# Side-chain replacements in a minibinder against a DoxX family protein

The target, a DoxX family protein from a Chloroflexota bacterium, poses a mixed chemical problem: a binder must cover nonpolar helical surface while accommodating the amides and charges around it. All structures and binding effects here are computed estimates that await experimental confirmation.

Target sequence: MRALARLAIAAVWLYQGGWCKLVAPNERHLQVVADVPGVGPAHARKVLAMVGTVEVGLAAWVLSGRAPRTAAAAQTALLGAMNGGGLLFSHGTIPEPANMLTQNLALVALIWSTARR

Starting binder sequence: HSEHEKEEEQNVINVPTVSVALGLLAEVERLEAEGGDEEVIEALEDEALLILIIQLLANLKYFQ

Predicted starting complex, target first:
């Protein structure tokens, strides 16, 4: 079951980072990043691409099986930063924040369950 | 507004689903701390992981 869980976690990060941020960035993700203090519209595409690259890297890290607790902490920190930053600075661009938080809780639970062993 | 109603309707499904999985993981932790039966622990953990995997893949649109 844990190998399937790692594949699912990696698929989520590949979809979010690879597709949603690198290959086909959408206006909502660009706006969320642009609303972060210090970024603004001029730097939003670069910051979004950097986030997407990190997410793809996390997918590779999860699949490698190396340092699983450190990988879990990194994933949790990125989720906290993205969701916290979005809710704090760009609340109006998040269409379903309750469902976003529930889904992120599910992902965090899965991440740490696989890192236990 | 209808957007709020849709969010509440989906959350009515997602919250209990995730809560069941979290409850199973909490029971796994309790049994591990007590030295419980490893076969029972594995079965509960596998069920929780399956629930979470399905939840994640069925609801990808909610991720930031």
């Amino acid at each position: 079951m844990r190998a399937l869980a790692r594949l699912a976690i990696a698929a989520v990060w590949l979809y979010q980072g690879g597709w949603c941020k690198l290959v086909a960035p959408n206006e909502r993700h660009l706006q969320v990043v642009a609303d972060v203090p210090g970024v603004g519209p001029a730097h939003a595409r670069k910051v979004l691409a950097m986030v997407g690259t990190v997410e793809v890297g996390l997918a590779a890290w999860v699949l490698s099986g190396r340092a699983p607790r450190t990988a879990a902490a990194a994933q949790t920190a990125l989720l906290g930063a993205m969701n916290g930053g979005g809710l704090l600075f760009s609340h109006g661009t998040i269409p379903e924040p309750a469902n976003m938080l529930t889904q992120n809780l599910a992902l965090v639970a899965l991440i740490w369950s696989t890192a236990r062993r | 507004h209808s957007e709020h109603e849709k969010e509440e309707e989906q959350n009515v499904i997602n919250v209990p689903t995730v809560s069941v999985a979290l409850g199973l993981l909490a029971e796994v932790e309790r049994l591990e701390a007590e030295g419980g039966d490893e076969e029972v622990i594995e079965a509960l953990e596998d069920e929780a992981l399956l629930i979470l995997i399905i939840q994640l893949l069925a609801n990808l649109k909610y991720f930031q």

The binder has 64 residues in two helices and a short tail. Each mutant is built on and compared with the template, the best design so far. Headings give binder positions.

## E to N at position 7, L to Q at 49, L to I at 56

Binder E7 contacts target E96, A98 and N99, L49 rests on target M1, R2 and L110, and L56 covers target A106, L107 and L110. By the model's reckoning, this mutant is a stronger binder, and it becomes the template. N7 hydrogen-bonds to target E96 and Q49 to target S113, while I56 keeps the leucine's contacts. Removing an acid beside E96 may help, though no replacement is tested alone.

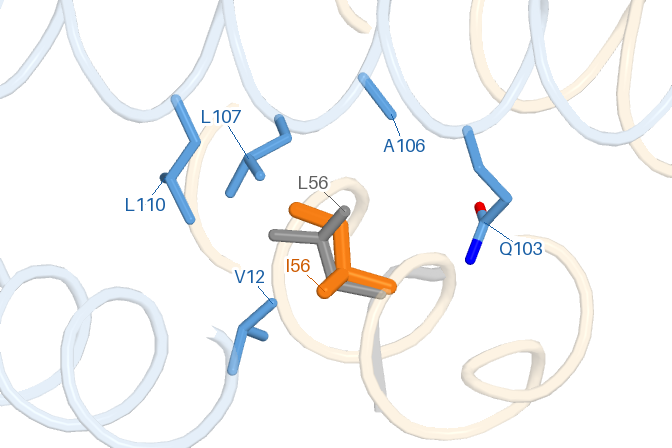
L to I at position 56 near target A106, L107 and L110, with the old side chain gray, the new one orange and target residues blue. Only one of the repeated predictions is pictured each time, with dashes for its possible hydrogen bonds; some don't hold up in repeat predictions, and the text doesn't count them.

## E to N at position 29, Y to T at 62

In the first helix, E29 forms a salt bridge with target R116; in the second, Y62 lies against target E96, N99 and Q103. Predicted binding is greatly diminished. N29 hydrogen-bonds to R116 and T62 only to Q103, so lost charge pairing and lost ring packing may both contribute.

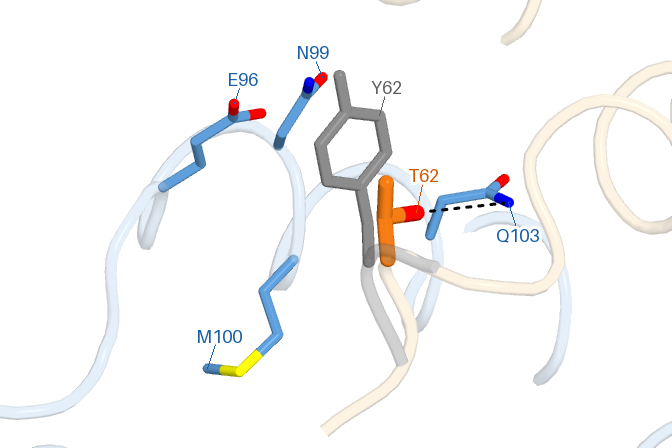
Y to T at position 62, with target E96, N99 and Q103.

## D to L at position 46, Q to F at 64

Binder D46 touches target M1, and the terminal Q64 hydrogen-bonds to target K21 and R28. The mutant is expected to lose affinity. L46 finds no steady partner. F64 packs against target K21, H29, V32 and M82, apparently too little to offset losing the R28 bond and binder N7's contacts.

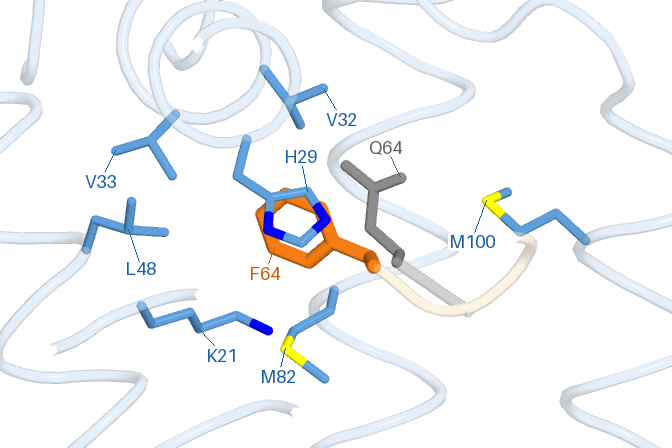
Q to F at position 64, with target K21, H29, V32 and M82.

## K to I at position 61, Q to L at 64

Binder K61 only grazes target R28, to which Q64 hydrogen-bonds. Should these replacements be adopted, the model has the target held more weakly. I61 remains peripheral, and L64 meets target V32 and M100. The R28 bond and binder N7's contacts again disappear, suggesting that a polar terminus suits this edge.

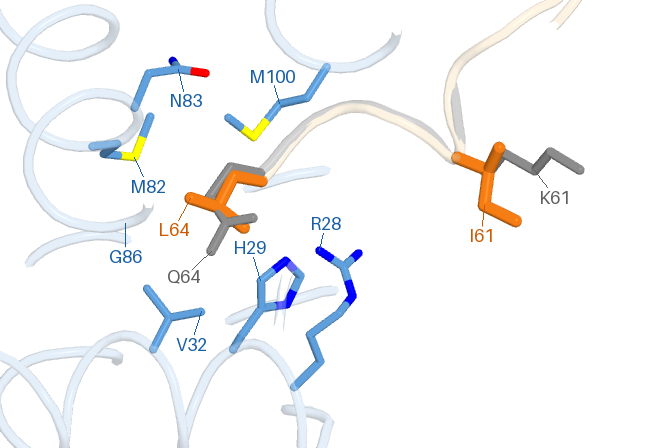
Q to L at position 64 and K to I at 61, with target R28, V32 and M100.

## I to R at position 56, F to K at 63

Binder I56 covers target A106, L107 and L110, while F63, in the tail, sits against target V12, Q16, Q103 and L107. With both replaced, the target is predicted to find a far looser partner. No reliable bound arrangement emerges, plausibly because burying charges against these largely nonpolar surfaces is costly.

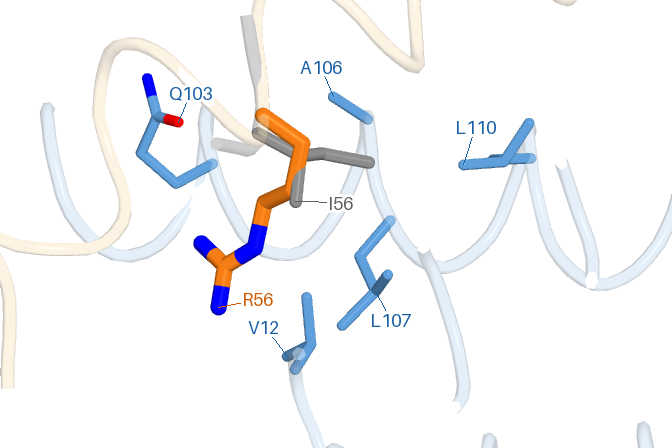
I to R at position 56, with target A106, L107 and L110.

## V to F at position 18, D to I at 46

From the first helix, V18 reaches target T102, L105 and A106; D46 touches target M1. The model rates this mutant a much weaker binder. I46 retains M1, but F18 loses T102 and binder N7 loses its contacts. The bulky ring may displace the first helix.

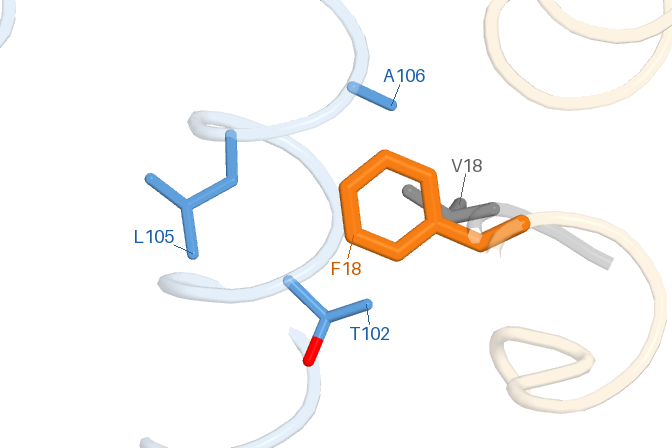
V to F at position 18, with target T102, L105 and A106.

## E to Q at position 45, Q to N at 55

In the second helix, E45 pairs with target R2 and Q55 hydrogen-bonds to target Q103. Computed binding is enhanced, and both replacements enter the template. Q45 gives up the salt bridge, while the shorter N55 keeps its bond. Binder Q49 gains a bond to target T114, and L60 reaches target V12 and Q16. The second helix may seat better, although V18 loses some packing.

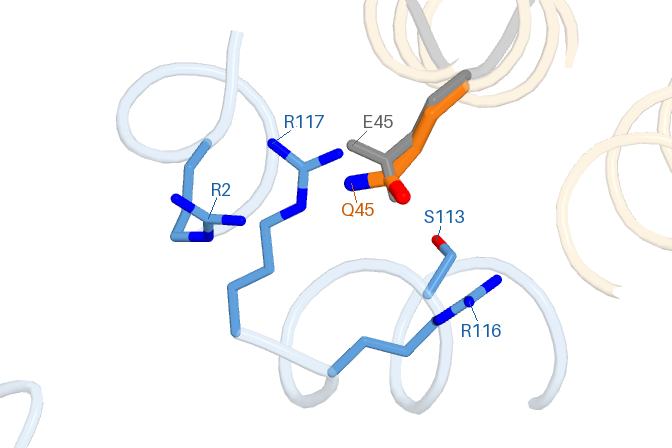
E to Q at position 45, with target R2, S113, R116 and R117.

## E to D at position 32, I to V at 53

Binder E32 forms a salt bridge with target R116, and I53 contacts target L4, A5, A8 and L110. The mutant is predicted to gain affinity and becomes the template. D32 pairs with both R116 and R117, and binder E29 also engages R116. V53 gives up only L4. A better charge arrangement may explain the gain, though the valine could share the credit.

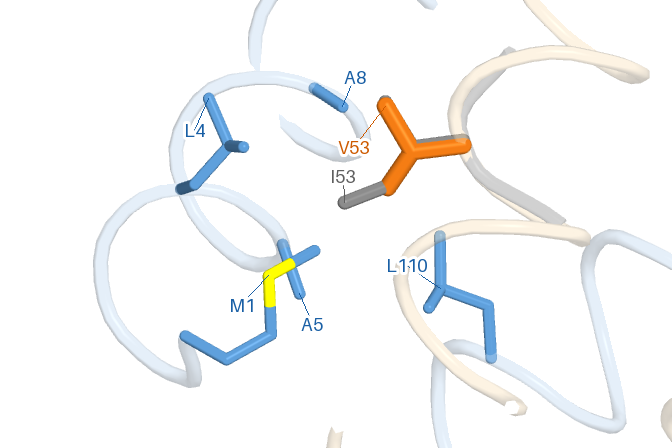
I to V at position 53, with target L4, A5, A8 and L110.

## N to T at position 59, F to T at 63

Binder N59 leans on target Q103, and F63 spans target Q16, Q103, N104 and L107. Should both be replaced, the target is expected to be held far more weakly. The model cannot place this mutant with confidence. Threonine probably cannot fill the space the ring occupies.

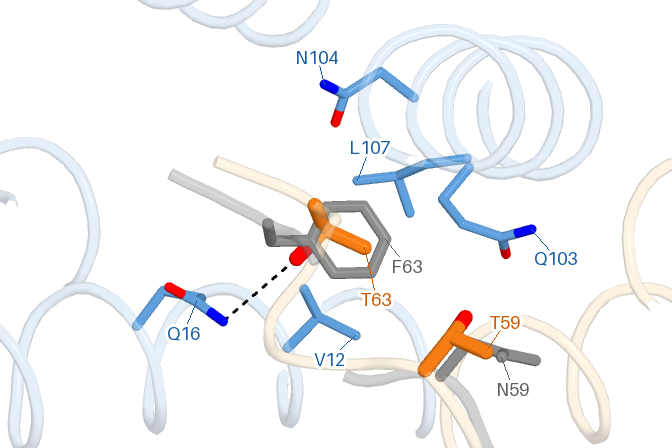
F to T at position 63 and N to T at 59, with target Q16, Q103, N104 and L107.

## N to V at position 14, L to V at 52

Binder N14 only brushes target T102 and Q103, whereas L52 rests on target A106, A109 and L110. With both valines engineered in, the target finds a much looser partner in the model. No dependable binding mode remains. Valine at 52 may be too short to reach the small alanines.

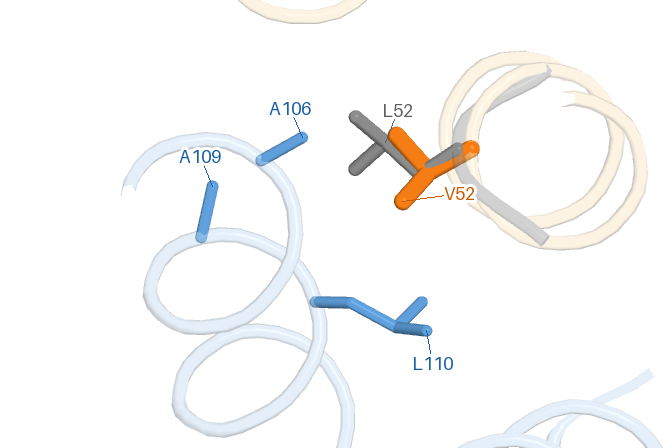
L to V at position 52, with target A106, A109 and L110.

## N to E at position 7, E to K at 29

Binder N7 hydrogen-bonds to target E96, and E29 pairs with target R116. By the model's reckoning, this is a far weaker binder. E7 stays beside E96 without the hydrogen bond, and K29 has no stable contact. Both replacements bring like charges together, so repulsion is a likely cause.

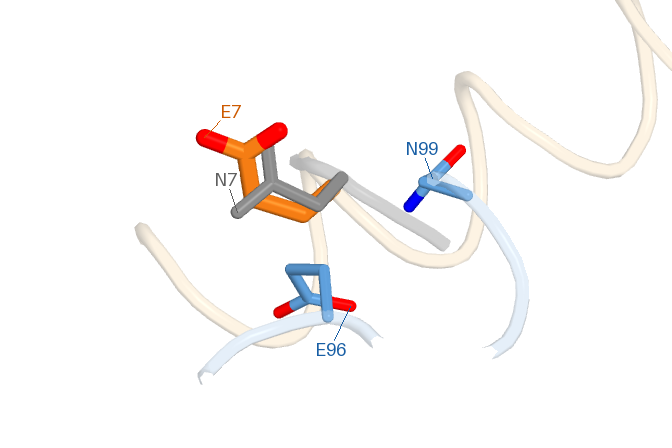
N to E at position 7, with target E96 and N99.

## V to L at position 15, D to V at 32, Y to A at 62

Binder V15 scarcely meets target T102, D32 pairs with target R116 and R117, and Y62 contacts target E96, N99 and Q103. Predicted binding is sharply diminished. L15 gains packing on T102, but V32 disengages and A62 loses E96 and the hydrogen bond to N99. These losses probably outweigh the gain.

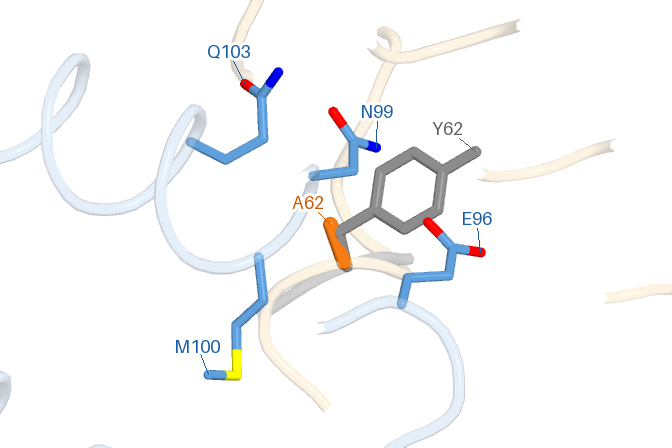
Y to A at position 62, with target E96, N99 and Q103.

## D to I at position 46, L to V at 60

Binder D46 touches target M1, and L60 touches target Y15. The mutant is expected to lose much of its affinity. Both new residues keep those partners, although binder Q45 loses a hydrogen bond to target R116, and Q64 one to target K21. The direct contacts do not explain so large a drop.

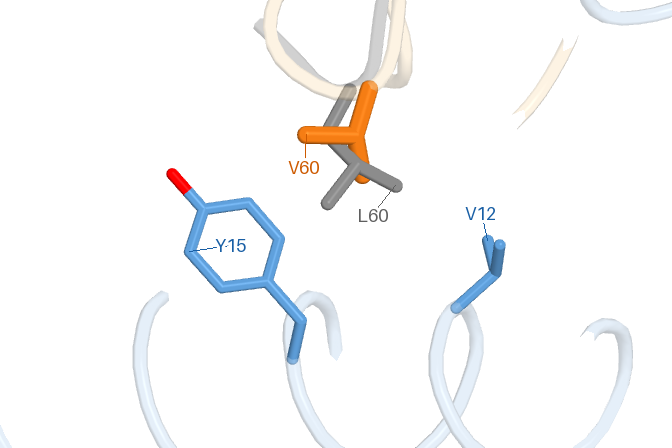
L to V at position 60, with target V12 and Y15.

## Q to E at position 45, L to V at 52

Binder Q45 hydrogen-bonds to target R116, and L52 covers target A106, A109 and L110. Should this pair be adopted, the predicted hold on the target is far weaker. No convincing complex forms. Since earlier templates dock with E45, and both mutants with V52 lose their placement, the shortened leucine is the likelier cause.

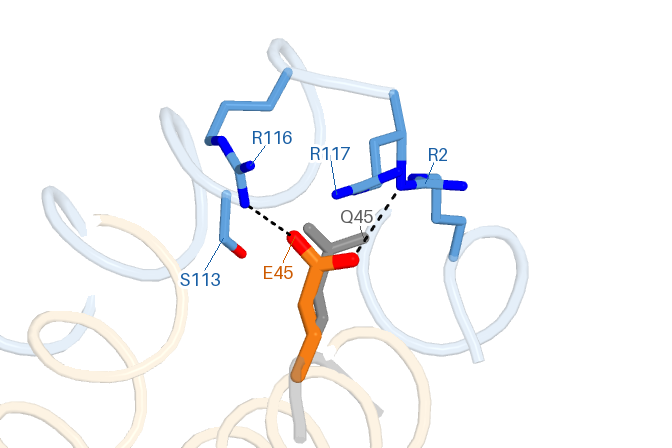
Q to E at position 45, with target R2, S113, R116 and R117.

## L to V at position 50, I to L at 56

Binder L50 contacts target M1, and I56 contacts target A106, L107 and L110. With these replacements, the target is predicted to find a looser partner. The contacts are unchanged and offer no explanation; subtle differences in shape may matter.

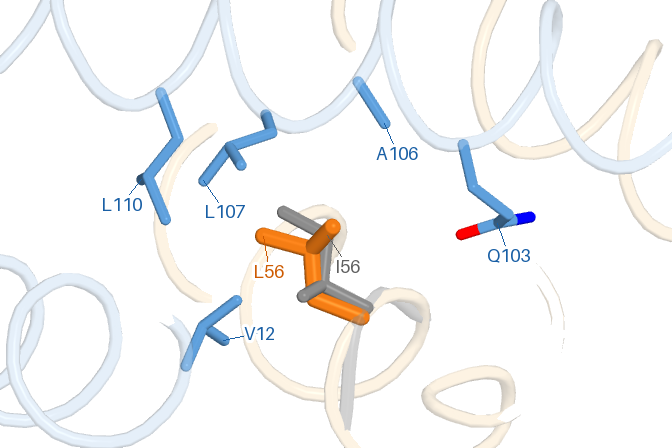
I to L at position 56, with target A106, L107 and L110.

## N to K at position 7, Q to Y at 49

Binder N7 hydrogen-bonds to target E96 and N99, while Q49 lies on target M1, A5 and L110 and bonds to target S113. The model judges this mutant a much weaker binder. K7 loses both bonds and forms no salt bridge with E96. Y49 touches more of the target, but binder Q45 and V53 lose contacts, suggesting crowding.

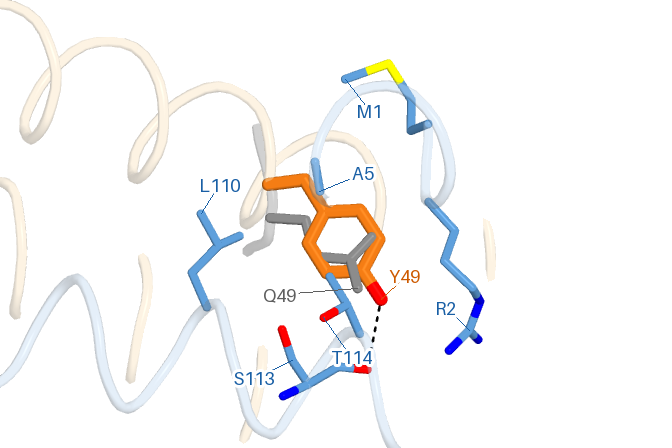
Q to Y at position 49, with target M1, R2, A5, L110, S113 and T114.

## I to K at position 41, I to R at 56, Y to R at 62

Binder I41 skirts target R116 and R117, I56 covers target A106, L107 and L110, and Y62 contacts target E96, N99 and Q103. Computed binding is severely diminished. As in the other mutant with R56, no trustworthy placement is found. Charge on the nonpolar patch is the likely problem, though lysine near the arginines and the lost ring may add to it.

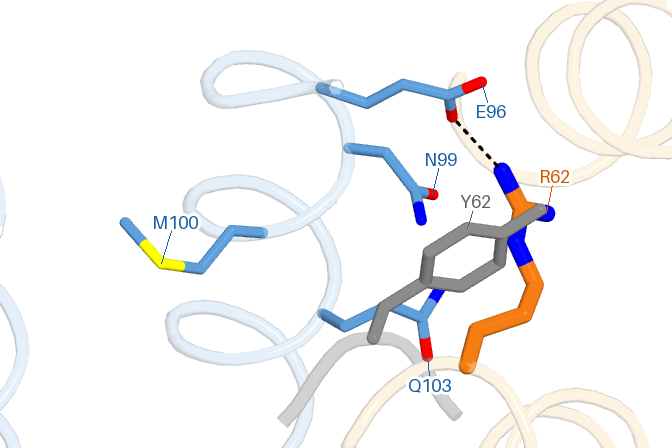
Y to R at position 62, with target E96, N99 and Q103.

## What the target wants from a binder

The best design carries N7, D32, Q45, Q49, V53, N55 and I56. It is predicted to bind far better than the starting design, with a confidently modelled interface.

Final binder sequence: HSEHEKNEEQNVINVPTVSVALGLLAEVERLDAEGGDEEVIEALQDEAQLILVINILANLKYFQ

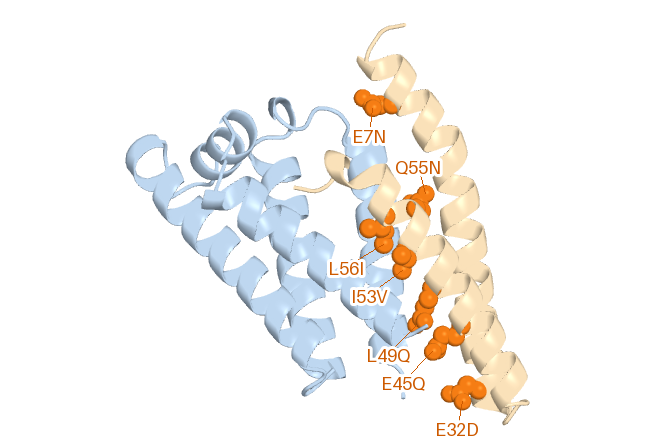
The final complex, with the target pale blue, the binder pale orange and side chains that differ from the start as orange spheres.

Because replacements are tested in groups, preferences at single positions are inferences. The predictions favor an aliphatic core of binder L52, V53 and I56 around target L110, with V18 and L60 alongside. They favor aromatic rings at binder positions 62 and 63 near target Q103, and acids at 29 and 32 facing target R116 and R117. Neutral amides suit the borders, at binder positions 7, 45, 49, 55 and 64.

The predictions disfavor charge at binder positions 7, 56 and 63, shorter side chains at 52, 60, 62 and 63, bulky rings at 18 and 49, and nonpolar residues at 46 and 64. Added contact alone does not ensure better predicted binding, particularly when polar bonds are lost elsewhere.